A leucine on one of the target's helices was the landmark of this site, with aromatic and aliphatic side chains of the starting nanobody gathered around it. The target was a formylmethanofuran dehydrogenase subunit E domain-containing protein from Sutterellaceae, possibly just one domain of it. All structures and binding effects described here were computed, and none was measured.

Target sequence: MAEKLPLPALAETVTVLDHGVPLALTLEACRLYHGEDSIGGLALGFRLLAWALPRLSAAPLERGEIAFATAFPGPGLTDAVEMVTRARSRGMLTVLNCAPAGAPEGVYGRMYFEVSARGQVLRVMLAQGAVSEAFVRTGRLVKAGSLELAVHVRWERLKRELAQAVIAADPEKLFVPVPETCAIERFP

Starting nanobody sequence: QVKLEESGGGLVQAGGSLRLSCAASERLSSGEIMAWFRQAPGAEREFVAVILWSSGFTYYADSVKGRFTISRDNAKVTVYLQMNNLKREDTAVYFCAVFNEDSDVNRPSDFNYWGQGTQVTVSS

Computed backbone of the complex, before any changes:
């Protein structure tokens, strides 16, 4: 009898303040909000914030002072951002039409992000190869409306594999800071 | 470990409707696939419909397309098969099954867990 294979446990938390009260948010909390459809992007968004927020401030930030912008507005990623920061519901989540040349192509756009608070902006892109070519190709077929069962089954597997890989990864190898001097290119 | 319990079968006149339910004993996750199969007397189990749990994508056998609808209720961890415009050829034991492997999901051998089945009988 085969056992169910859930995602690996992730003990990492993201701490923010909600009117001075510390909240230690988990990937599981984000997952309960989002559901199961875009679990890879959800894990990515959660881990991005866990990596980014301490780089903006050594002490926890108020939820209300965090803004987020991205050229990659995937449903899992943006749900993780909303769960942690409320940026979408506060009108502080922006979809960008620009990215640095090195930002990899993803299913929902260029994998480039800006996290800001207290007048500082952290510019970040994903490392090359953090998301497989197979994942991007298959996801684009699904987004384009494929009715092929095999495509959708493969997509479910690839989404689970991405989530597993993101949970296991060293965040220093996933997230690449983008210097202020790096050119940002507008999309045509 | 996943236990599946079907219900909702019974006797119905041709042209009528039935709704089958399949409740899972534990929460399903990304990559898990729920399907309905059926088996008429003396026949092999045949694929009816599938739903991919996390995305909600559905797929149907040609023989039931347009008449049957598979759906889910995440809160109850339950899958439904709404069967409309039933025909005598739909008479069978209907089985719920769960799978979480990467393969073509229209074969019974690709499913890890099965319910006990529920009888649907369509009279003329």
């Amino acid at each position: 009898m085969a056992e169910k294979l859930p995602l690996p446990a992730l003990a990492e938390t993201v701490t923010v303040l909600d009117h001075g009260v510390p909240l230690a948010l988990t990937l599981e909390a984000c997952r309960l909000y989002h559901g199961e459809d875009s679990i890879g992007g959800l894990a990515l968004g959660f881990r991005l914030l866990a990596w980014a927020l301490p780089r903006l401030s050594a002490a926890p930030l108020e939820r209300g002072e965090i803004a987020f912008a991205t050229a990659f507005p995937g449903p899992g990623l943006t749900d993780a951002v909303e769960m942690v920061t409320r940026a979408r519901s506060r009108g502080m989540l922006t979809v960008l039409n620009c990215a640095p040349a090195g930002a990899p192509e993803g299913v929902y756009g260029r994998m480039y992000f800006e996290v800001s608070a207290r007048g500082q902006v952290l510019r970040v892109m994903l490392a090359q190869g953090a998301v497989s070519e197979a994942f991007v190709r298959t996801g684009r077929l699904v987004k384009a409306g494929s009715l092929e069962l095999a495509v959708h089954v493969r997509w479910e597997r690839l989404k689970r594999e991405l989530a597993q890989a993101v949970i296991a990864a060293d965040p220093e190898k996933l997230f690449v800071p983008v210097p202020e001097t790096c050119a940002i290119e507008r999309f045509p | 470990q996943v236990k599946l319990e079907e219900s909702g079968g019974g006797l119905v006149q041709a042209g009528g409707s039935l709704r089958l339910s399949c409740a899972a004993s534990e929460r399903l996750s990304s990559g898990e696939i729920m399907a309905w199969f059926r088996q008429a007397p003396g026949a092999e189990r045949e694929f009816v419909a599938v739903i991919l749990w996390s995305s909600g994508f559905t797929y149907y056998a040609d023989s039931v397309k347009g008449r049957f609808t598979i759906s889910r209720d995440n809160a109850k961890v339950t899958v439904y098969l709404q069967m409309n415009n039933l025909k005598r050829e739909d008479t069978a034991v209907y089985f719920c099954a769960v799978f979480n492997e990467d393969s073509d999901v229209n074969r019974p051998s690709d499913f890890n867990y099965w319910g006990q089945g529920t009888q649907v009988t369509v009279s003329s």

Numbering runs sequentially along each chain and follows no antibody scheme. Every substitution was made in the nanobody and compared with the parent sequence, the best design up to that point.

## Trial 1: all three CDRs

S29T, S30W, F57N and Y113N came together. S29 had grazed the target's K4, R31 and E36, and the S30 backbone had hydrogen-bonded to E36. F57 had rested against target L147, L149 and H152, while Y113 had hydrogen-bonded to the backbone of target A2 and E3.

Upon these substitutions, the complex was predicted to form far less readily, and the starting sequence stayed. No reliable pose emerged. Losing two aromatic contacts and crowding position 30 were both plausible causes.

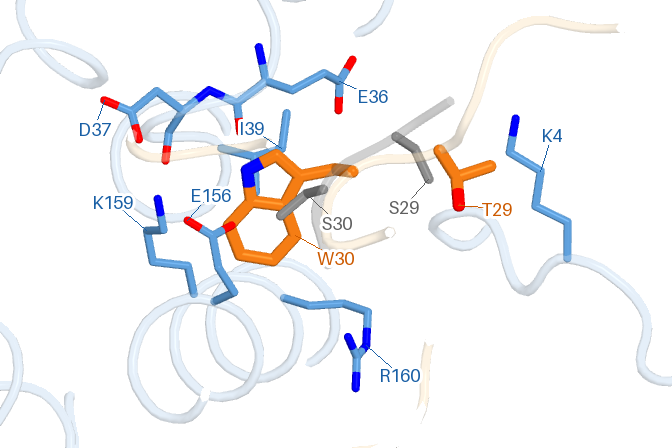
S30W and S29T laid onto the earlier pose near target K4, E36 and E156, with old side chains gray, new ones orange and target residues blue. Throughout, dashed lines are the polar contacts of just the one model drawn; the description keeps to bonds found in a majority of the models.

## Trial 2: CDR1 and CDR2

This trial combined R27N, S30K, G31N and S55H. R27 had formed salt bridges with the target's E28 and E36 and a backbone hydrogen bond to K4, though it lay near the like-charged target R31. S30 had bonded to target E36, G31 had brushed target E156, and S55 had hydrogen-bonded to that same glutamate.

The variant probably bound far worse, according to the prediction, and was dropped. It could not be placed with confidence. Disturbing the partners of both E36 and E156 may have cost too much.

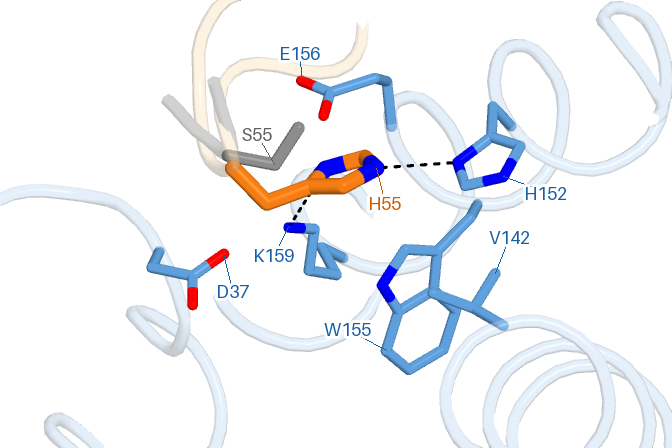
S55H beside target H152, W155, E156 and K159.

## Trial 3: positions 57 and 59

F57H and Y59P replaced the two CDR2 rings lying against the target's L149, of which F57 had also reached L147 and H152.

For predicted binding, the pair was severely detrimental, so the parent sequence stood. The complex had no dependable geometry. Histidine is a more polar cover for leucines, and proline both removes a ring and can distort a strand.

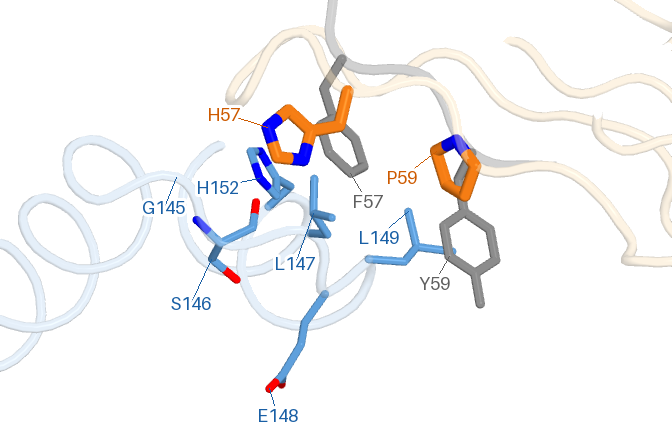
F57H and Y59P laid onto the earlier pose near target L147, L149 and H152.

## Trial 4: CDR1 and CDR2

R27K accompanied L52V, F57L and Y59D. R27 had paired with target E28 and E36, L52 had lain along target H152, V153 and E156, and F57 and Y59 had covered target L149.

Predicted affinity stood far below that of the parent sequence, which was retained. No trustworthy pose was found. Smaller side chains and a carboxylate beside L149 probably weakened the nonpolar patch, though no single substitution could be blamed.

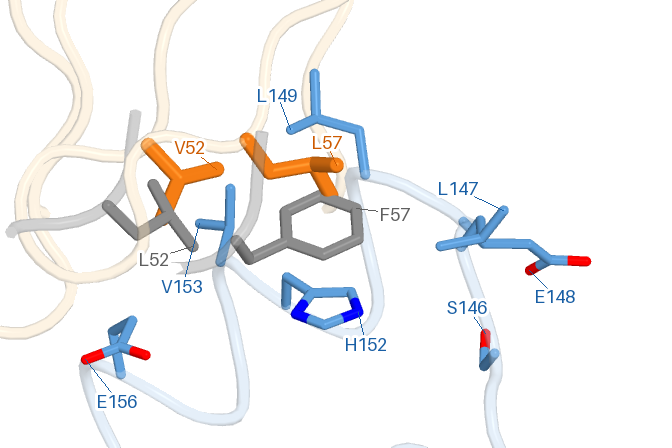
F57L and L52V facing target L147, L149, H152 and V153.

## Trial 5: all three CDRs

The substitutions were L28F, L52M, E101N and D102E. L28 had skimmed target K4 and E36, and L52 had contacted target H152, V153 and E156. E101 had just reached target V153, while D102 had no steady partner.

With these, the modelled complex formed more readily, and all four were carried forward. M52 kept the leucine's partners, the other three made no lasting contact, and the nanobody's G31 gained a backbone hydrogen bond to target E156. Flexible methionine may have fitted the helix better, but its effect was not isolated.

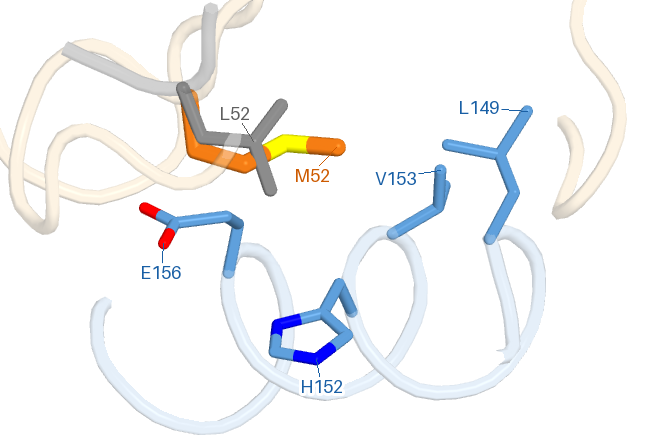
L52M against target H152, V153 and E156.

## Trial 6: positions 59 and 100

Y59V was paired with N100T. Y59 had leaned on the target's L149, whereas N100 had only grazed its K4.

The variant was predicted to bind far worse and was discarded. Its pose was unresolved. Valine is nonpolar but short, and this third large loss involving Y59 suggested that L149 needed the ring's reach, although N100T may have contributed.

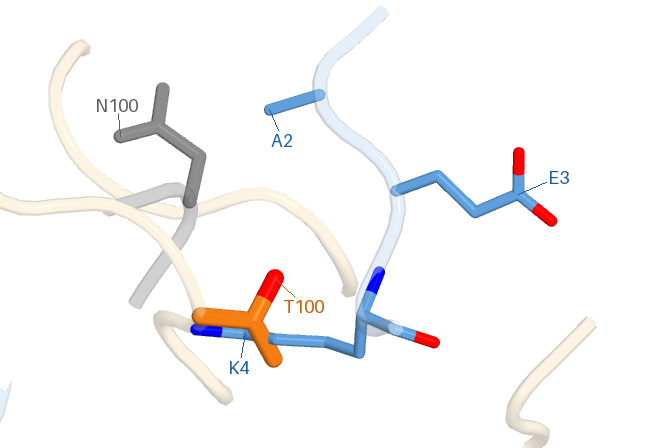
N100T laid onto the earlier pose near target A2, E3 and K4.

## Trial 7: positions 29 and 32

S29F and E32R altered CDR1. S29 had lightly touched target L5, R31 and E36, and E32 had rested on target K4.

The pair was beneficial for computed binding and joined the parent sequence. F29 and R32 both settled against target L5, while the nanobody's Y113 lost its hydrogen bond to the target's A2 backbone. The ring and arginine's long aliphatic stem plausibly gave L5 better cover.

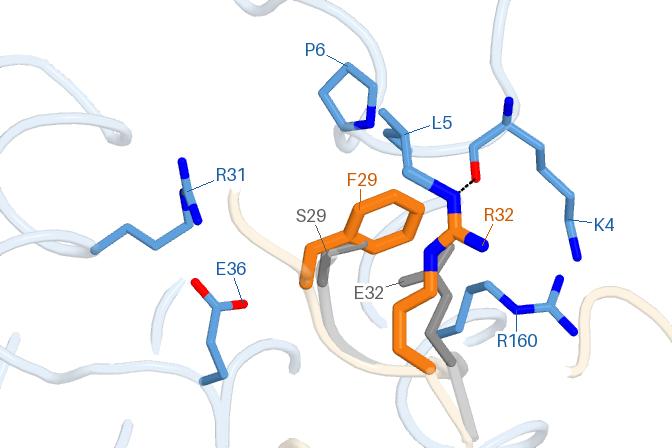
S29F and E32R near target K4, L5 and P6.

## Trial 8: positions 57 and 104

F57Y came with D104T. F57 had covered target L147, L149 and H152, and D104 had no consistent contact.

Expected affinity fell below that of the parent sequence, and neither was kept. Y57 preserved the packing and added hydrogen bonds to the backbone of target L147 and L149, while T104 found no partner. The contacts did not explain the loss.

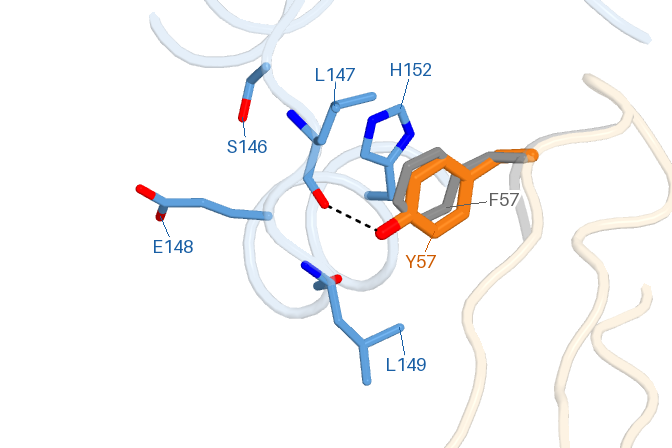
F57Y beside target L147, L149 and H152.

## Trial 9: positions 29 and 57

F29Y and F57Y added a hydroxyl to the ring on target L5 and to the ring on target L147, L149 and H152.

The complex was predicted to form less readily, leaving the parent sequence unchanged. Y29 spread across target K4, L5 and P6, and Y57 again bonded to the target backbone. Two losses sharing F57Y hinted that those bonds did not repay the cost of taking a hydroxyl out of water.

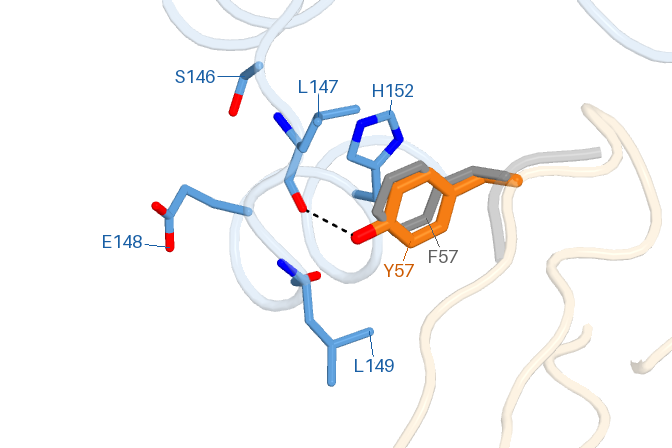
F57Y near target S146, L147, L149 and H152.

## Trial 10: CDR1 and CDR2

This trial joined E26W, F29W, S54R and Y59P. E26 had brushed target E3, F29 had covered target L5, and Y59 had met target L149. S54 had sat against target E36, hydrogen-bonding to E156 and K159.

The variant probably bound far worse, as modelled, and was set aside. No convincing pose remained. Arginine may have been too large for the serine's niche, but Y59P had already featured in a large loss.

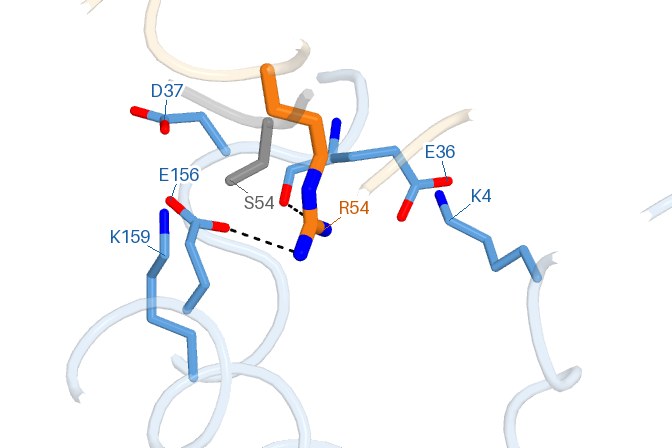
S54R among target E36, D37, E156 and K159.

## Trial 11: all three CDRs

S30Q, R32W, F57R and E102Y were tested together. S30 had by then only skimmed target E36, R32 had lain on target L5, F57 had covered the target's L147, L149 and H152, and E102 had no regular partner.

The set was strongly detrimental to predicted binding and was not adopted. Its placement was uncertain. A charge against the two leucines was one likely cause, and added bulk in CDR1 another.

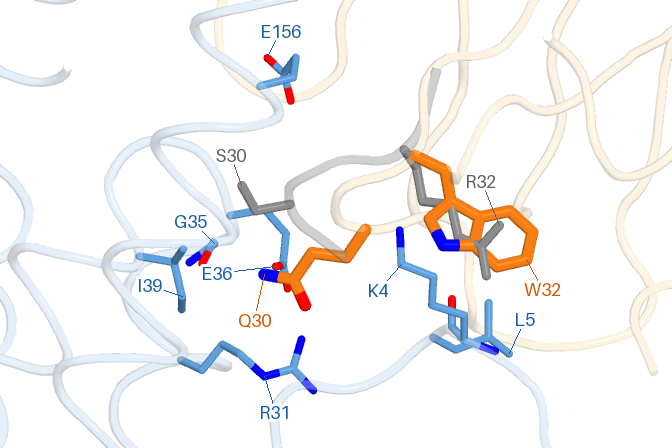
S30Q and R32W laid onto the earlier pose near target L5, R31 and E36.

## Trial 12: CDR1

The substitutions were E26M, F29V, G31T and R32G. F29 and R32 had both contacted target L5, E26 had grazed target E3, and G31 had grazed target E156 and R160.

Computed affinity stood below that of the parent sequence, which remained in place. V29 merely brushed target E36, T31 kept the glycine's faint contacts, and M26 and G32 held none. The nanobody's F99 gained contact with target V153, but uncovering L5 probably outweighed it.

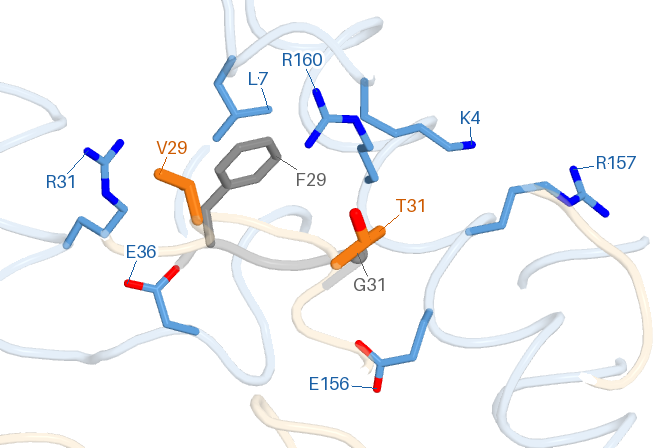
F29V and G31T near target K4, R31, E36, E156 and R160.

## Trial 13: positions 103 and 106

S103E and N106L changed CDR3, where S103 had lightly touched target V153 and N106 target L149.

Upon these substitutions, the predicted complex formed more readily, and both were carried forward. E103 stayed marginal, but L106 packed against both L149 and V153. The nanobody's F99 also met V153 as V105 left it, and D104 gained a salt bridge with target R154. Leucine likely suited this nonpolar surface better than an amide, although the two substitutions were never separated.

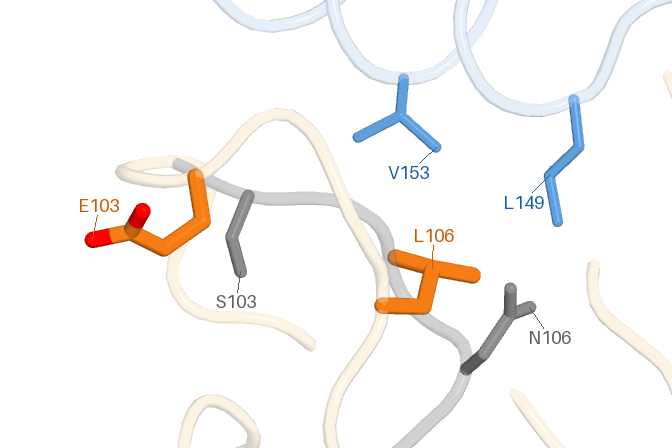
N106L and S103E near target L149 and V153, with the old binder laid onto the new pose.

## Trial 14: all three CDRs

S30I, M52L, F99N and N100L came together. S30 now hydrogen-bonded to target R31 and E36, M52 lay along target H152, V153 and E156, F99 touched target V153, and N100 grazed target M1.

The variant was expected to bind worse and was dropped. L52 kept the methionine's partners, but I30 and L100 only brushed target L5 and K4, and N99 lost contact. The salt bridge from D104 to target R154 also went. These losses probably outweighed new contacts from the nanobody's V50 to L149 and S55 to E156.

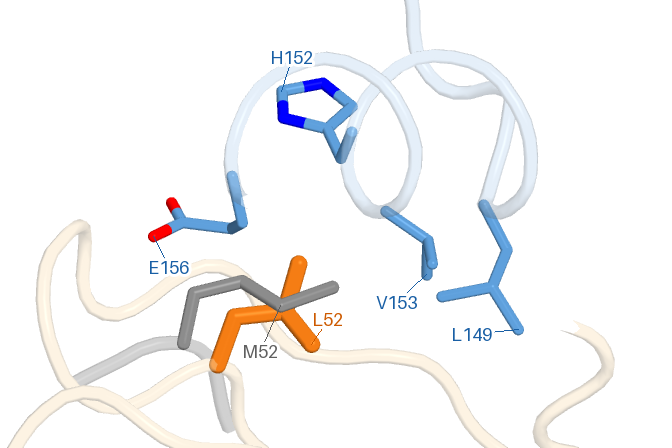
M52L against target H152, V153 and E156.

## Trial 15: positions 104 and 112

D104M was combined with N112L. D104 had formed salt bridges with target R154 and R157, while N112 had skimmed target M1 and E3.

For modelled binding, the pair was detrimental, and the parent sequence stood. The pose shifted, with M104 against target L149, A150 and V153, and L112 against M1 and E3. The nanobody's L106 lost V153, and its E26 approached the like-charged target E3. New nonpolar contacts apparently could not make up for the salt bridges and the displacement.

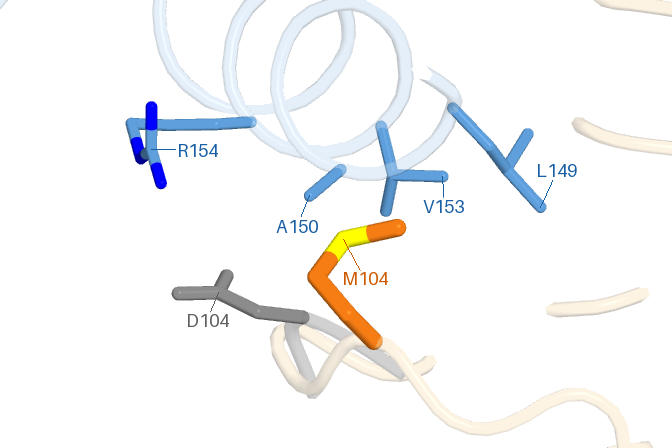
D104M near target L149, A150, V153 and R154, with the old binder laid onto the new pose.

## Trial 16: positions 31 and 52

G31R and M52F enlarged a glycine that had grazed target E36 and the methionine on target H152, V153 and E156.

Predicted affinity dropped below that of the parent sequence, and both were discarded. The new arginine paired with E36 but approached the target's own R31, while F52 additionally reached L149. The nanobody's S30 lost both hydrogen bonds and its I33 lost V153, suggesting that the larger side chains had displaced useful neighbours.

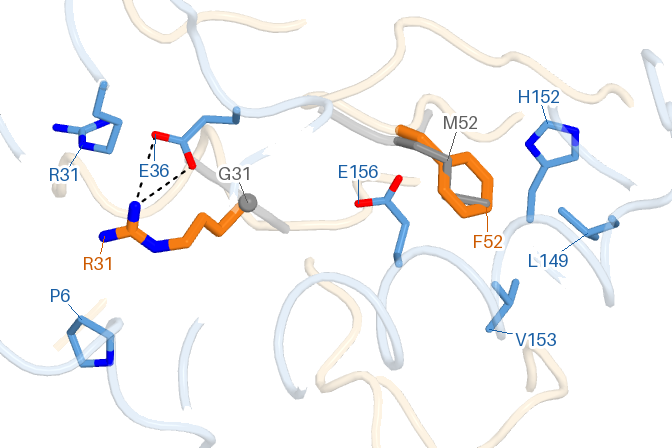
M52F and G31R near target R31, E36, L149, H152 and V153.

## Trial 17: positions 33 and 54

I33K was paired with S54N. I33 had rested on target V153 and E156, and S54 had touched target E36 while hydrogen-bonding to E156 and K159.

The complex was predicted to form far less readily, and the parent sequence was kept. No credible pose was obtained. Lysine may have brought charge too near V153, or asparagine may have overfilled the serine's niche.

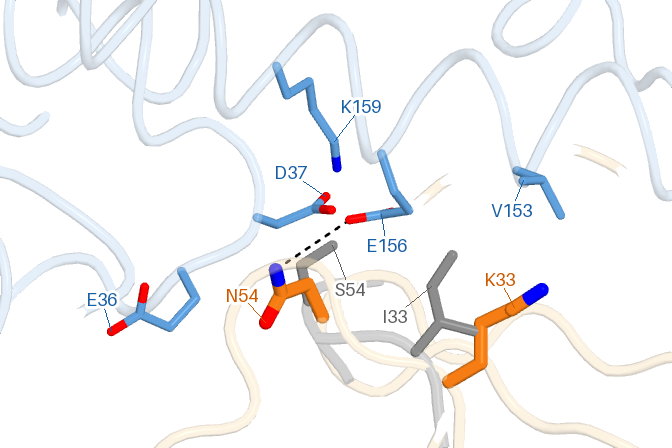
S54N and I33K near target E36, V153, E156 and K159.

## The final design and the site

The best design came from trial 13 and carried L28F, S29F, E32R, L52M, E101N, D102E, S103E and N106L. It had a confidently modelled interface and was predicted to bind far better than the start.

Final nanobody sequence: QVKLEESGGGLVQAGGSLRLSCAASERFFSGRIMAWFRQAPGAEREFVAVIMWSSGFTYYADSVKGRFTISRDNAKVTVYLQMNNLKREDTAVYFCAVFNNEEDVLRPSDFNYWGQGTQVTVSS

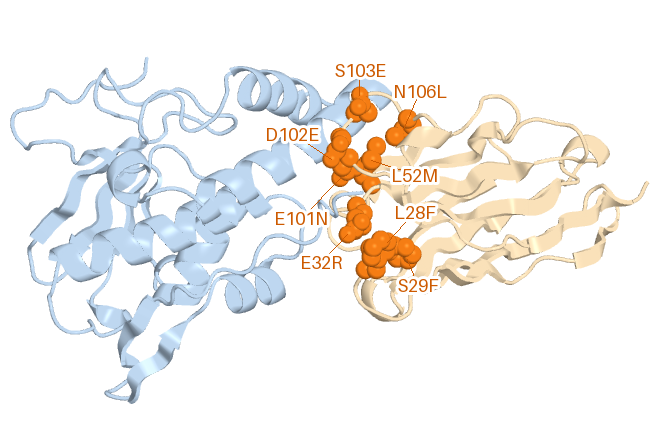
The whole final complex, with the target pale blue, the binder pale orange and side chains that differ from the start as orange spheres.

The predictions favored nonpolar cover over the target's L147, L149, H152 and V153. The nanobody supplied it through rings at F57, Y59 and F99, aliphatic side chains at I33 and L106, and a flexible M52. Every variant that replaced F57 or Y59 fared worse, even with tyrosine at 57, though each carried other substitutions.

Around that patch, the predictions favored small hydrogen-bonding side chains, with S30 facing target R31 and E36, and S54 facing target E156 and K159. They also favored an acid at 104 for target R154 and R157, while N101 met target R160. Large side chains at 29 and 32 were preferred near the target's N-terminus, where they first covered L5 and where R32 finally paired with E3.

The computed outcomes argued against shrinking or charging the nonpolar patch, enlarging positions 30, 31 and 54, or trading the salt bridges at 104 for nonpolar contact. An added hydrogen bond or a broader contact did not by itself make a better predicted binder.